The target is a LuxR family transcriptional regulator from Chloroflexota.

Target sequence: MTLLRRLIETLLQKKDAVEESRVFLQDEELIAVIKDVARQQKRAEEDIVADFTKVGLNQFLTQNELEERWSSLSRREQQVAALICLGYRNYEIAEILVIAPETVKTHLQSIFNKFNLRSSKELRLALKNWDFREWWDHNRQE

Starting binder sequence: SLFFLGSRIEQLIVYLFQFLLDQILADGDSTPEQLRARFEALKRAIRSLADKVQDATGRKTRERQEAIDEEFAEGRRQLEATIRRLAQ

The two are predicted to dock like this:
């Protein structure tokens, strides 16, 4: 209970996330599913919640590191990285951004260095859960 | 502000769905009927939670509801694959 509330506070970057925690902790249908899982596994409900929270904290820490690396990208590098993650090829990116293909290549090398990755495939995998369609629509003209 | 434009609380809800589904499917003693019933109960719980979170945050989009439905569809594929293995 306390650990789940702290996870939610951390994810939202919001101190004292009482309303959000209440929604999670008092949802009758969710509680029923957790009770059923706990009973079927012969485990305490608190242990199921603790396991969920531990994995969620690990995922959050990994996302934090990726967000810091993303913040180190220039605006143009962010646009190139977003289009890579949306599945565009280098020549399409050059056309969309109205820049030279060699400039796209230079941005990609910088992006890979800043993320400590070797390829566009690795970048797409690392950021696969990021919503670049929504990001691009909000940020494409800057 | 976050890099994501999507709600982190909604992402937590999707992760909760995936986590609980994994727990449900790991039970070797359940019949296909029990697995299907638990899957439907889980879907209702996640939908209820998602609706309450969207109402509480004042953010509702058709795209986010569709994303949750896509997770349910993937979860159903995992459920049916598990049921097929149990039938072997």
């Amino acid at each position: 209970m306390t650990l789940l509330r702290r996870l939610i506070e951390t994810l939202l970057q919001k101190k004292d996330a009482v309303e959000e925690s209440r929604v999670f902790l008092q949802d009758e249908e969710l509680i029923a599913v957790i009770k059923d899982v706990a009973r079927q596994q012969k485990r305490a409900e608190e242990d199921i919640v603790a396991d969920f929270t531990k994995v969620g904290l690990n995922q959050f820490l990994t996302q934090n590191e990726l967000e810091e690396r993303w913040s180190s990208l220039s605006r143009r590098e962010q646009q190139v990285a977003a289009l890579i993650c949306l599945g565009y090829r280098n020549y399409e990116i050059a056309e969309i951004l109205v820049i030279a293909p060699e400039t796209v290549k230079t941005h990609l090398q910088s992006i890979f260095n800043k993320f400590n990755l070797r390829s566009s495939k690795e970048l797409r995998l690392a950021l696969k859960n990021w919503d670049f369609r929504e990001w691009w629509d909000h940020n494409r003209q800057e | 502000s976050l890099f994501f434009l999507g709600s982190r609380i909604e992402q937590l809800i999707v992760y909760l769905f995936q986590f609980l589904l994994d727990q449900i499917l790991a039970d070797g003693d359940s019949t296909p009927e029990q697995l299907r019933a638990r899957f439907e109960a889980l879907k209702r719980a996640i939908r209820s939670l998602a609706d309450k979170v969207q109402d509480a945050t004042g953010r509702k989009t058709r795209e986010r509801q569709e994303a949750i439905d896509e997770e349910f569809a993937e979860g159903r594929r995992q459920l049916e694959a598990t049921i097929r293995r149990l039938a072997q």

All structures and binding effects described here come from computation, not measurement.

## Variant 1: position 16

If the swap of binder leucine 16 to isoleucine is tested, it should come out behind the running best, here the starting design. Leu16, in the first helix, lies against target Phe24, Leu30 and Phe52. Isoleucine branches closer to the backbone and keeps both phenylalanines but misses Leu30, though that alone may not explain the result.

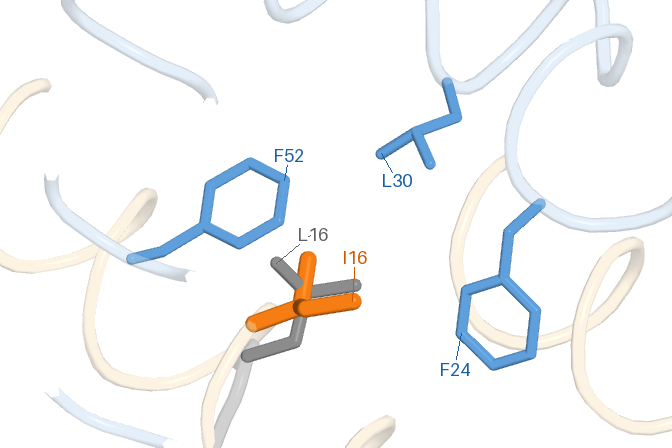
Leucine 16 to isoleucine beside target Phe24, Leu30 and Phe52, with the old side chain gray, the new one orange and target residues blue. The close-ups each come from a single predicted structure, whose polar contacts are dashed; the description keeps to bonds found in a majority of the models.

## Variant 2: position 38

Against the running best, the arginine 38 to aspartate variant loses heavily on predicted affinity. From the binder's second helix, Arg38 forms a salt bridge with target Asp36 and a hydrogen bond to Gln40. The variant cannot be placed reliably, but an acid facing Asp36 would plausibly turn attraction into repulsion.

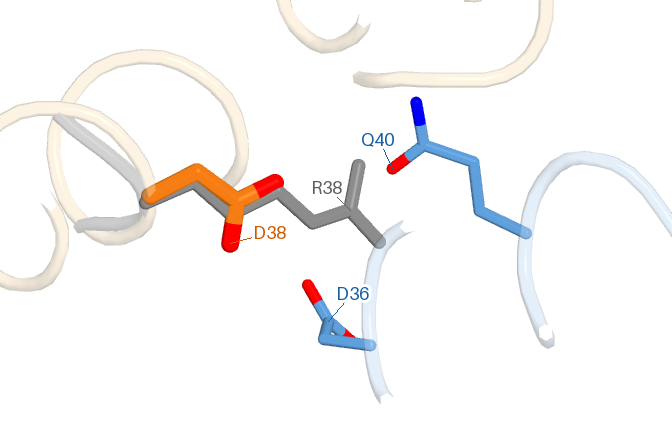
Arginine 38 to aspartate, laid onto the earlier pose, near target Asp36 and Gln40.

## Variant 3: position 44

The arginine 44 to glutamate variant is expected to lose affinity for the target. Arg44, in the second helix, only grazes target Glu29, and glutamate makes no lasting contact. Hydrogen bonds from binder Arg38 to target Gln40 and binder Ser48 to target Asp27 also disappear. Added negative charge probably suits this acidic stretch poorly.

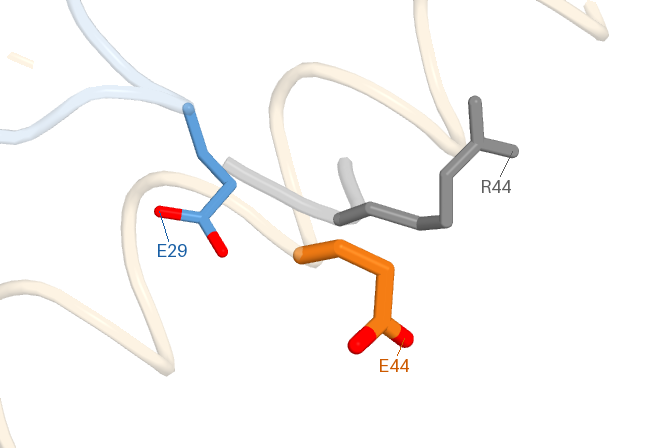
Arginine 44 to glutamate near target Glu29.

## Variant 4: position 8

With arginine 8 changed to isoleucine, predicted engagement with the target fades. This first-helix position trades a salt bridge with target Glu67 for contact with Gln63. Binder Phe3 and Phe4 gain contacts while binder Tyr15 and Leu16 lose some, so the missing charge pair may be only part of the cost.

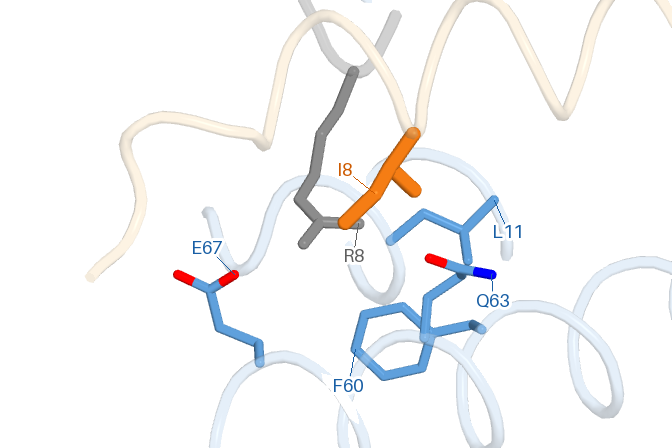
Arginine 8 to isoleucine among target Leu11, Phe60, Gln63 and Glu67.

## Variant 5: positions 5 and 15

Tested together, leucine 5 to phenylalanine and tyrosine 15 to serine should come out ahead of the running best. In the binder's opening loop, Leu5 has no stable contact, whereas Phe5 rests against target Asn129, Trp130 and Asp131 and makes a backbone-to-backbone hydrogen bond with Asn129. In the first helix, Ser15 gives up tyrosine's contacts with target Phe52, Val55 and Gly56 but hydrogen bonds to Gln59.

Binder Arg8 also gains a hydrogen bond to target Asn64. A better anchored loop is a plausible explanation, but neither swap is tested alone. Both are carried forward.

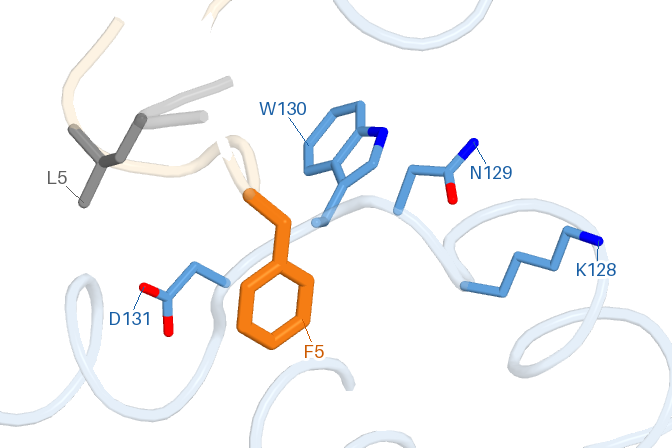
Leucine 5 to phenylalanine, with the old binder laid onto the new pose, beside target Lys128, Asn129, Trp130 and Asp131.

## Variant 6: position 23

Against the running best, the glutamine 23 to lysine variant roughly ties on predicted affinity. Gln23, in the first helix, touches target Val37 and hydrogen bonds to Gln41. Lysine touches both, but drops the hydrogen bonding and brings its positive charge near target Arg43. These apparent drawbacks seem to cost little, and Gln23 stays.

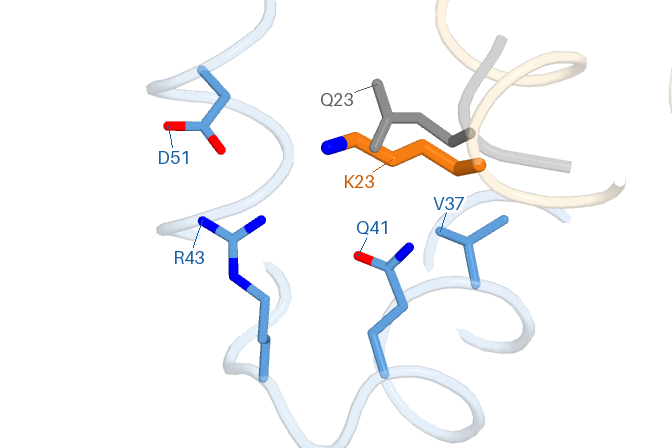
Glutamine 23 to lysine among target Val37, Gln41, Arg43 and Asp51.

## Variant 7: positions 9 and 53

The variant combining isoleucine 9 to phenylalanine and valine 53 to glutamate is expected to lose much affinity. In the first helix, Phe9 keeps target Leu12 and Phe24 but loses Ile8. Glu53, in a loop, gives up valine's light touch on target Val23.

The backbone hydrogen bonds from binder Phe3 and Phe5 to the target vanish, as does the one from binder Arg8 to target Asn64. A bulky ring may shift the helix, or a charge may sit badly beside Val23, and the two cannot be separated here.

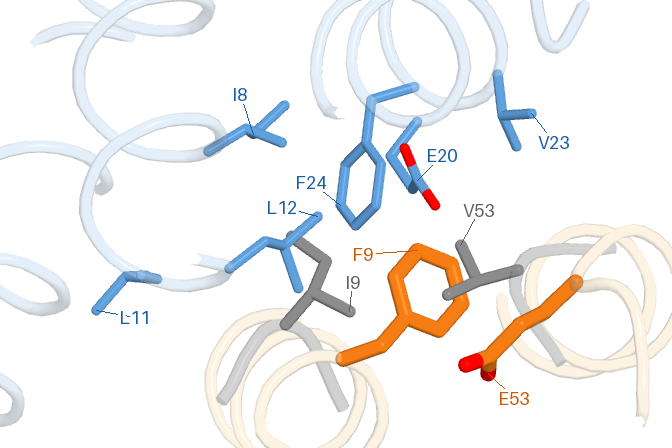
Isoleucine 9 to phenylalanine and valine 53 to glutamate, with target Ile8, Leu11, Leu12, Glu20, Val23 and Phe24.

## Variant 8: positions 42 and 44

With leucine 42 changed to asparagine and arginine 44 to lysine, predicted engagement fades sharply. Before and after, these second-helix positions merely brush target Val33 and Glu29, respectively, so their own contacts explain little. Elsewhere, binder Arg38 loses its salt bridge to target Asp36. Replacing a leucine with a polar residue might unsettle the binder's helices, but neither swap is isolated.

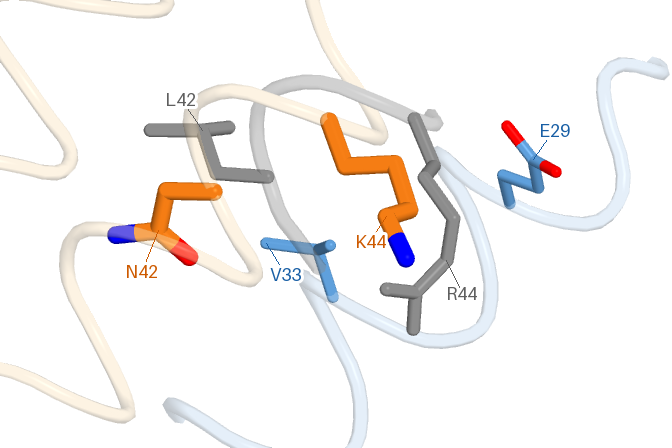
Leucine 42 to asparagine and arginine 44 to lysine near target Glu29 and Val33.

## Variant 9: positions 23 and 38

If glutamine 23 to asparagine and arginine 38 to glutamine are tested together, they should come out behind the running best. Asn23 still touches target Val37 and hydrogen bonds to Gln41. Gln38 hydrogen bonds to target Gln40 but, being neutral, cannot form the salt bridge with Asp36. That loss is a reasonable suspect, although binder Phe3 and Phe5 also lose their backbone hydrogen bonds.

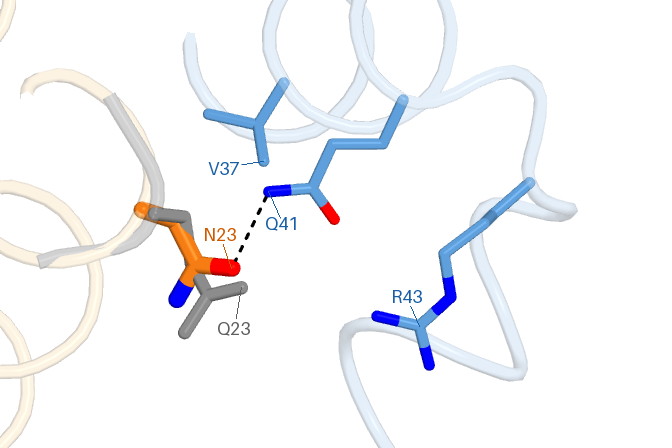
Glutamine 23 to asparagine beside target Val37, Gln41 and Arg43.

## Variant 10: position 38

Against the running best, the arginine 38 to phenylalanine variant loses by a wide margin on predicted affinity. The model finds no trustworthy placement for it. An aromatic ring cannot replace arginine's charge pairing with target Asp36, and taken with the aspartate and glutamine variants, this suggests that the positive charge matters.

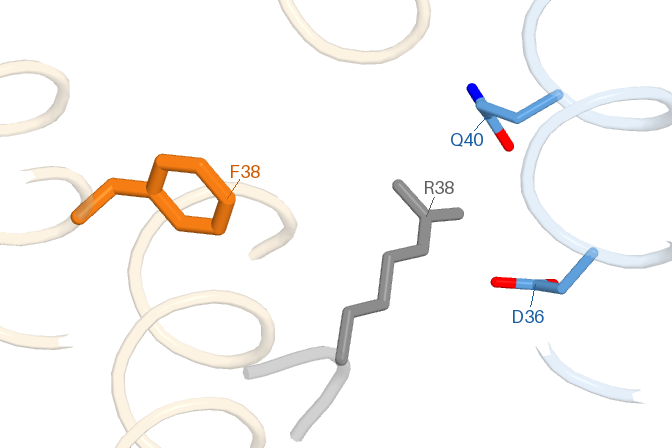
Arginine 38 to phenylalanine, laid onto the earlier pose, near target Asp36 and Gln40.

## Variant 11: position 3

The phenylalanine 3 to leucine variant is expected to roughly keep the affinity of the running best. In the opening loop, Phe3 leans on target Trp130 and Trp135 and shares a backbone hydrogen bond with Asp131. Leucine only skims Asp131 and Trp135, and binder Phe5 loses its bond to target Asn129. The contacts do not explain the tie. Phe3 is retained.

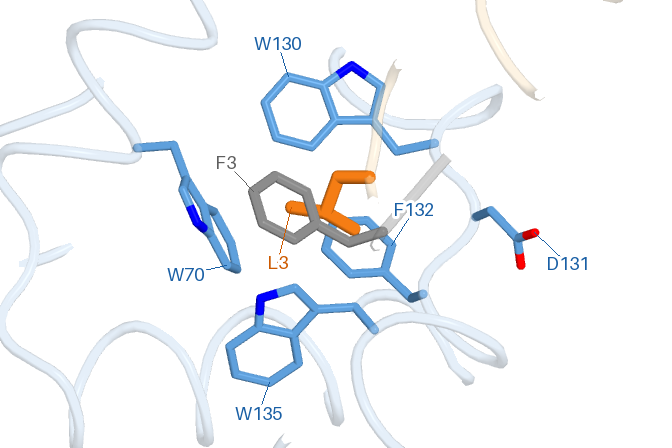
Phenylalanine 3 to leucine among target Trp70, Trp130, Asp131, Phe132 and Trp135.

## Variant 12: position 12

With leucine 12 changed to phenylalanine, predicted engagement intensifies. From the first helix, Leu12 meets target Leu11, Phe24 and Phe52. Phenylalanine keeps these and also reaches Leu4, Leu7 and Gly56, so the larger ring probably fills this hydrophobic pocket more completely. The swap is carried forward.

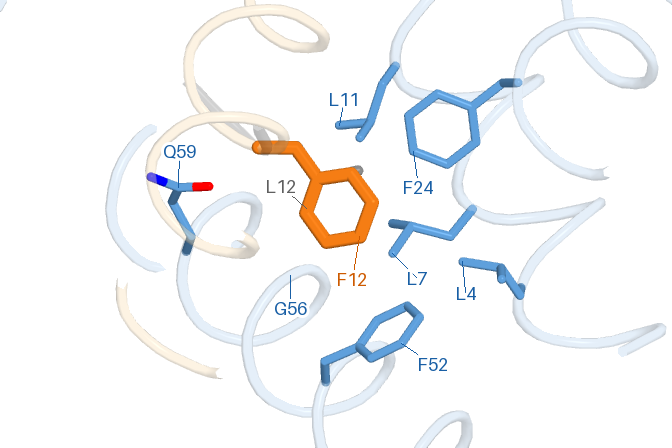
Leucine 12 to phenylalanine among target Leu4, Leu7, Leu11, Phe24, Phe52, Gly56 and Gln59.

## Variant 13: position 23

If glutamine 23 to lysine is tested with binder Phe12 in place, it should come out about level with the running best. Lysine again trades the hydrogen bond to target Gln41 for simple contact and sits near positively charged Arg43. The position appears tolerant, and Gln23 stays.

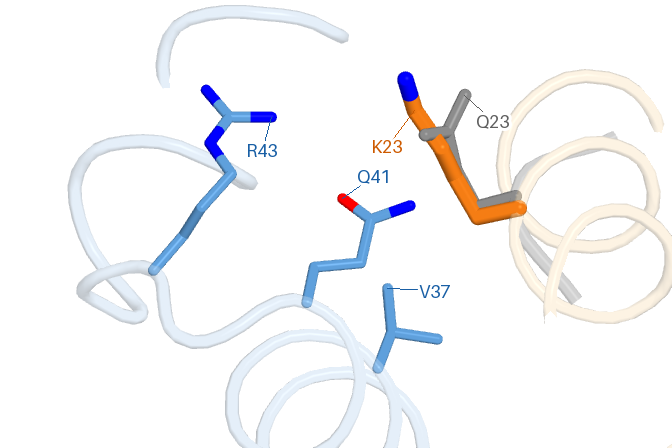
Glutamine 23 to lysine beside target Val37, Gln41 and Arg43.

## Variant 14: position 16

Against the running best, the leucine 16 to valine variant wins on predicted affinity. Valine keeps target Phe52 and gives up Leu30, while binder Phe12, a helical turn away, gains target Thr53. Several hydrogen bonds to target Gln59 and Gln40 are lost.

A smaller neighbor may let the Phe12 ring settle better. Isoleucine also lost Leu30 and fared worse, but it is larger and was tried beside binder Leu12, so the Leu30 contact does not seem decisive. Val16 is carried forward.

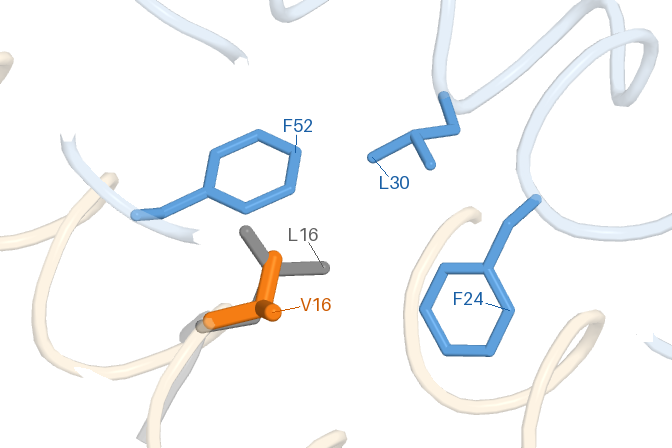
Leucine 16 to valine beside target Phe24, Leu30 and Phe52.

## Variant 15: positions 5 and 12

The variant combining phenylalanine 5 to leucine and phenylalanine 12 to glycine is expected to lose a great deal of affinity. Its position on the target is uncertain. The swaps remove both the ring lying against target Asn129 to Asp131 and the ring filling the hydrophobic pocket. Glycine would leave a cavity and tends to destabilize helices, but its share of the loss is not isolated.

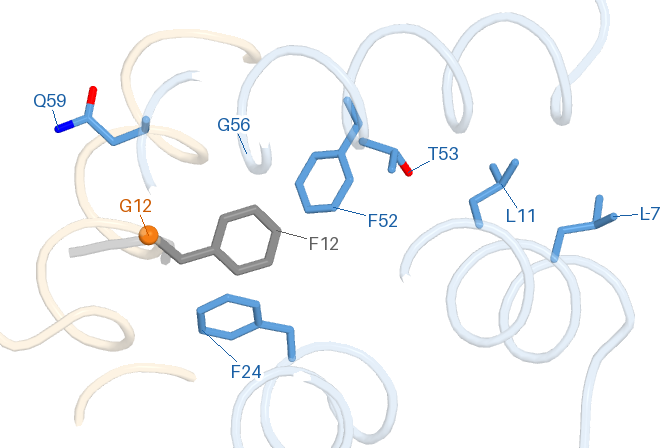
Phenylalanine 12 to glycine among target Leu7, Leu11, Phe24, Phe52, Thr53, Gly56 and Gln59.

## Variant 16: position 74

With glutamate 74 changed to glutamine, predicted engagement remains about steady. This position in the binder's third helix has no persistent target contact with either side chain, which probably explains why removing its charge matters little. Glu74 stays.

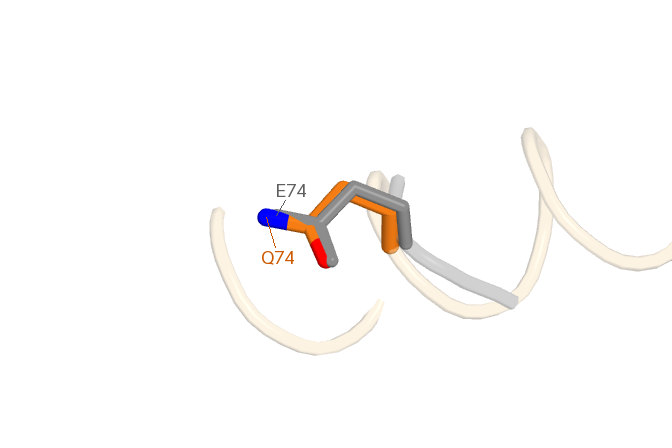
Glutamate 74 to glutamine, with no target residue close enough to draw.

## What the target wants

The best design overall is variant 14, which carries Phe5, Phe12, Ser15 and Val16. It is predicted to bind far better than the start, with a confidently modelled interface.

Final binder sequence: SLFFFGSRIEQFIVSVFQFLLDQILADGDSTPEQLRARFEALKRAIRSLADKVQDATGRKTRERQEAIDEEFAEGRRQLEATIRRLAQ

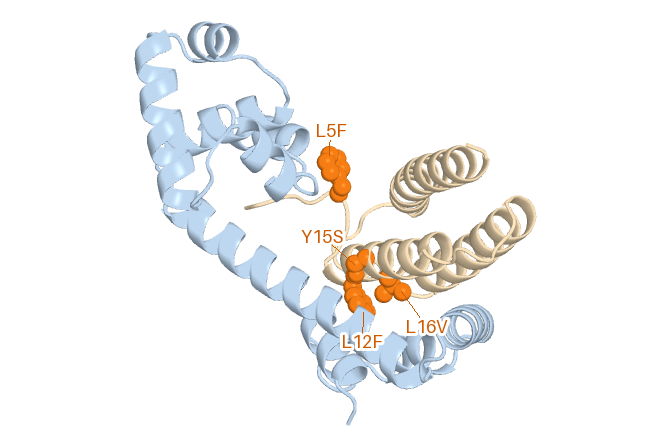
The final complex, with the target pale blue, the binder pale orange and side chains that differ from the start as orange spheres.

The predictions favor a hydrophobic first-helix face against target Leu11, Phe24 and Phe52. It centers on a large aromatic at binder position 12, with a small valine at 16 beside it and Ile9, Ile13 and Phe19 completing the surface. They also favor phenylalanine at binder position 5, against the target's Asn129 to Asp131 loop, though its benefit is seen only together with Ser15.

Around this core, the predictions favor positive binder residues facing target acids: Arg38 with Asp36 and Arg8 with Glu67. Binder Lys52 pairs with target Asp27 too, but is never varied. Binder positions 3, 23 and 74 tolerate the swaps tried.

The changes to avoid, on these predictions, are replacing Arg38 or Arg8 and putting an acid at position 44. The paired swaps also fare badly at 9 and 53 (phenylalanine and glutamate), 42 and 44 (asparagine and lysine), and 5 and 12 (leucine and glycine).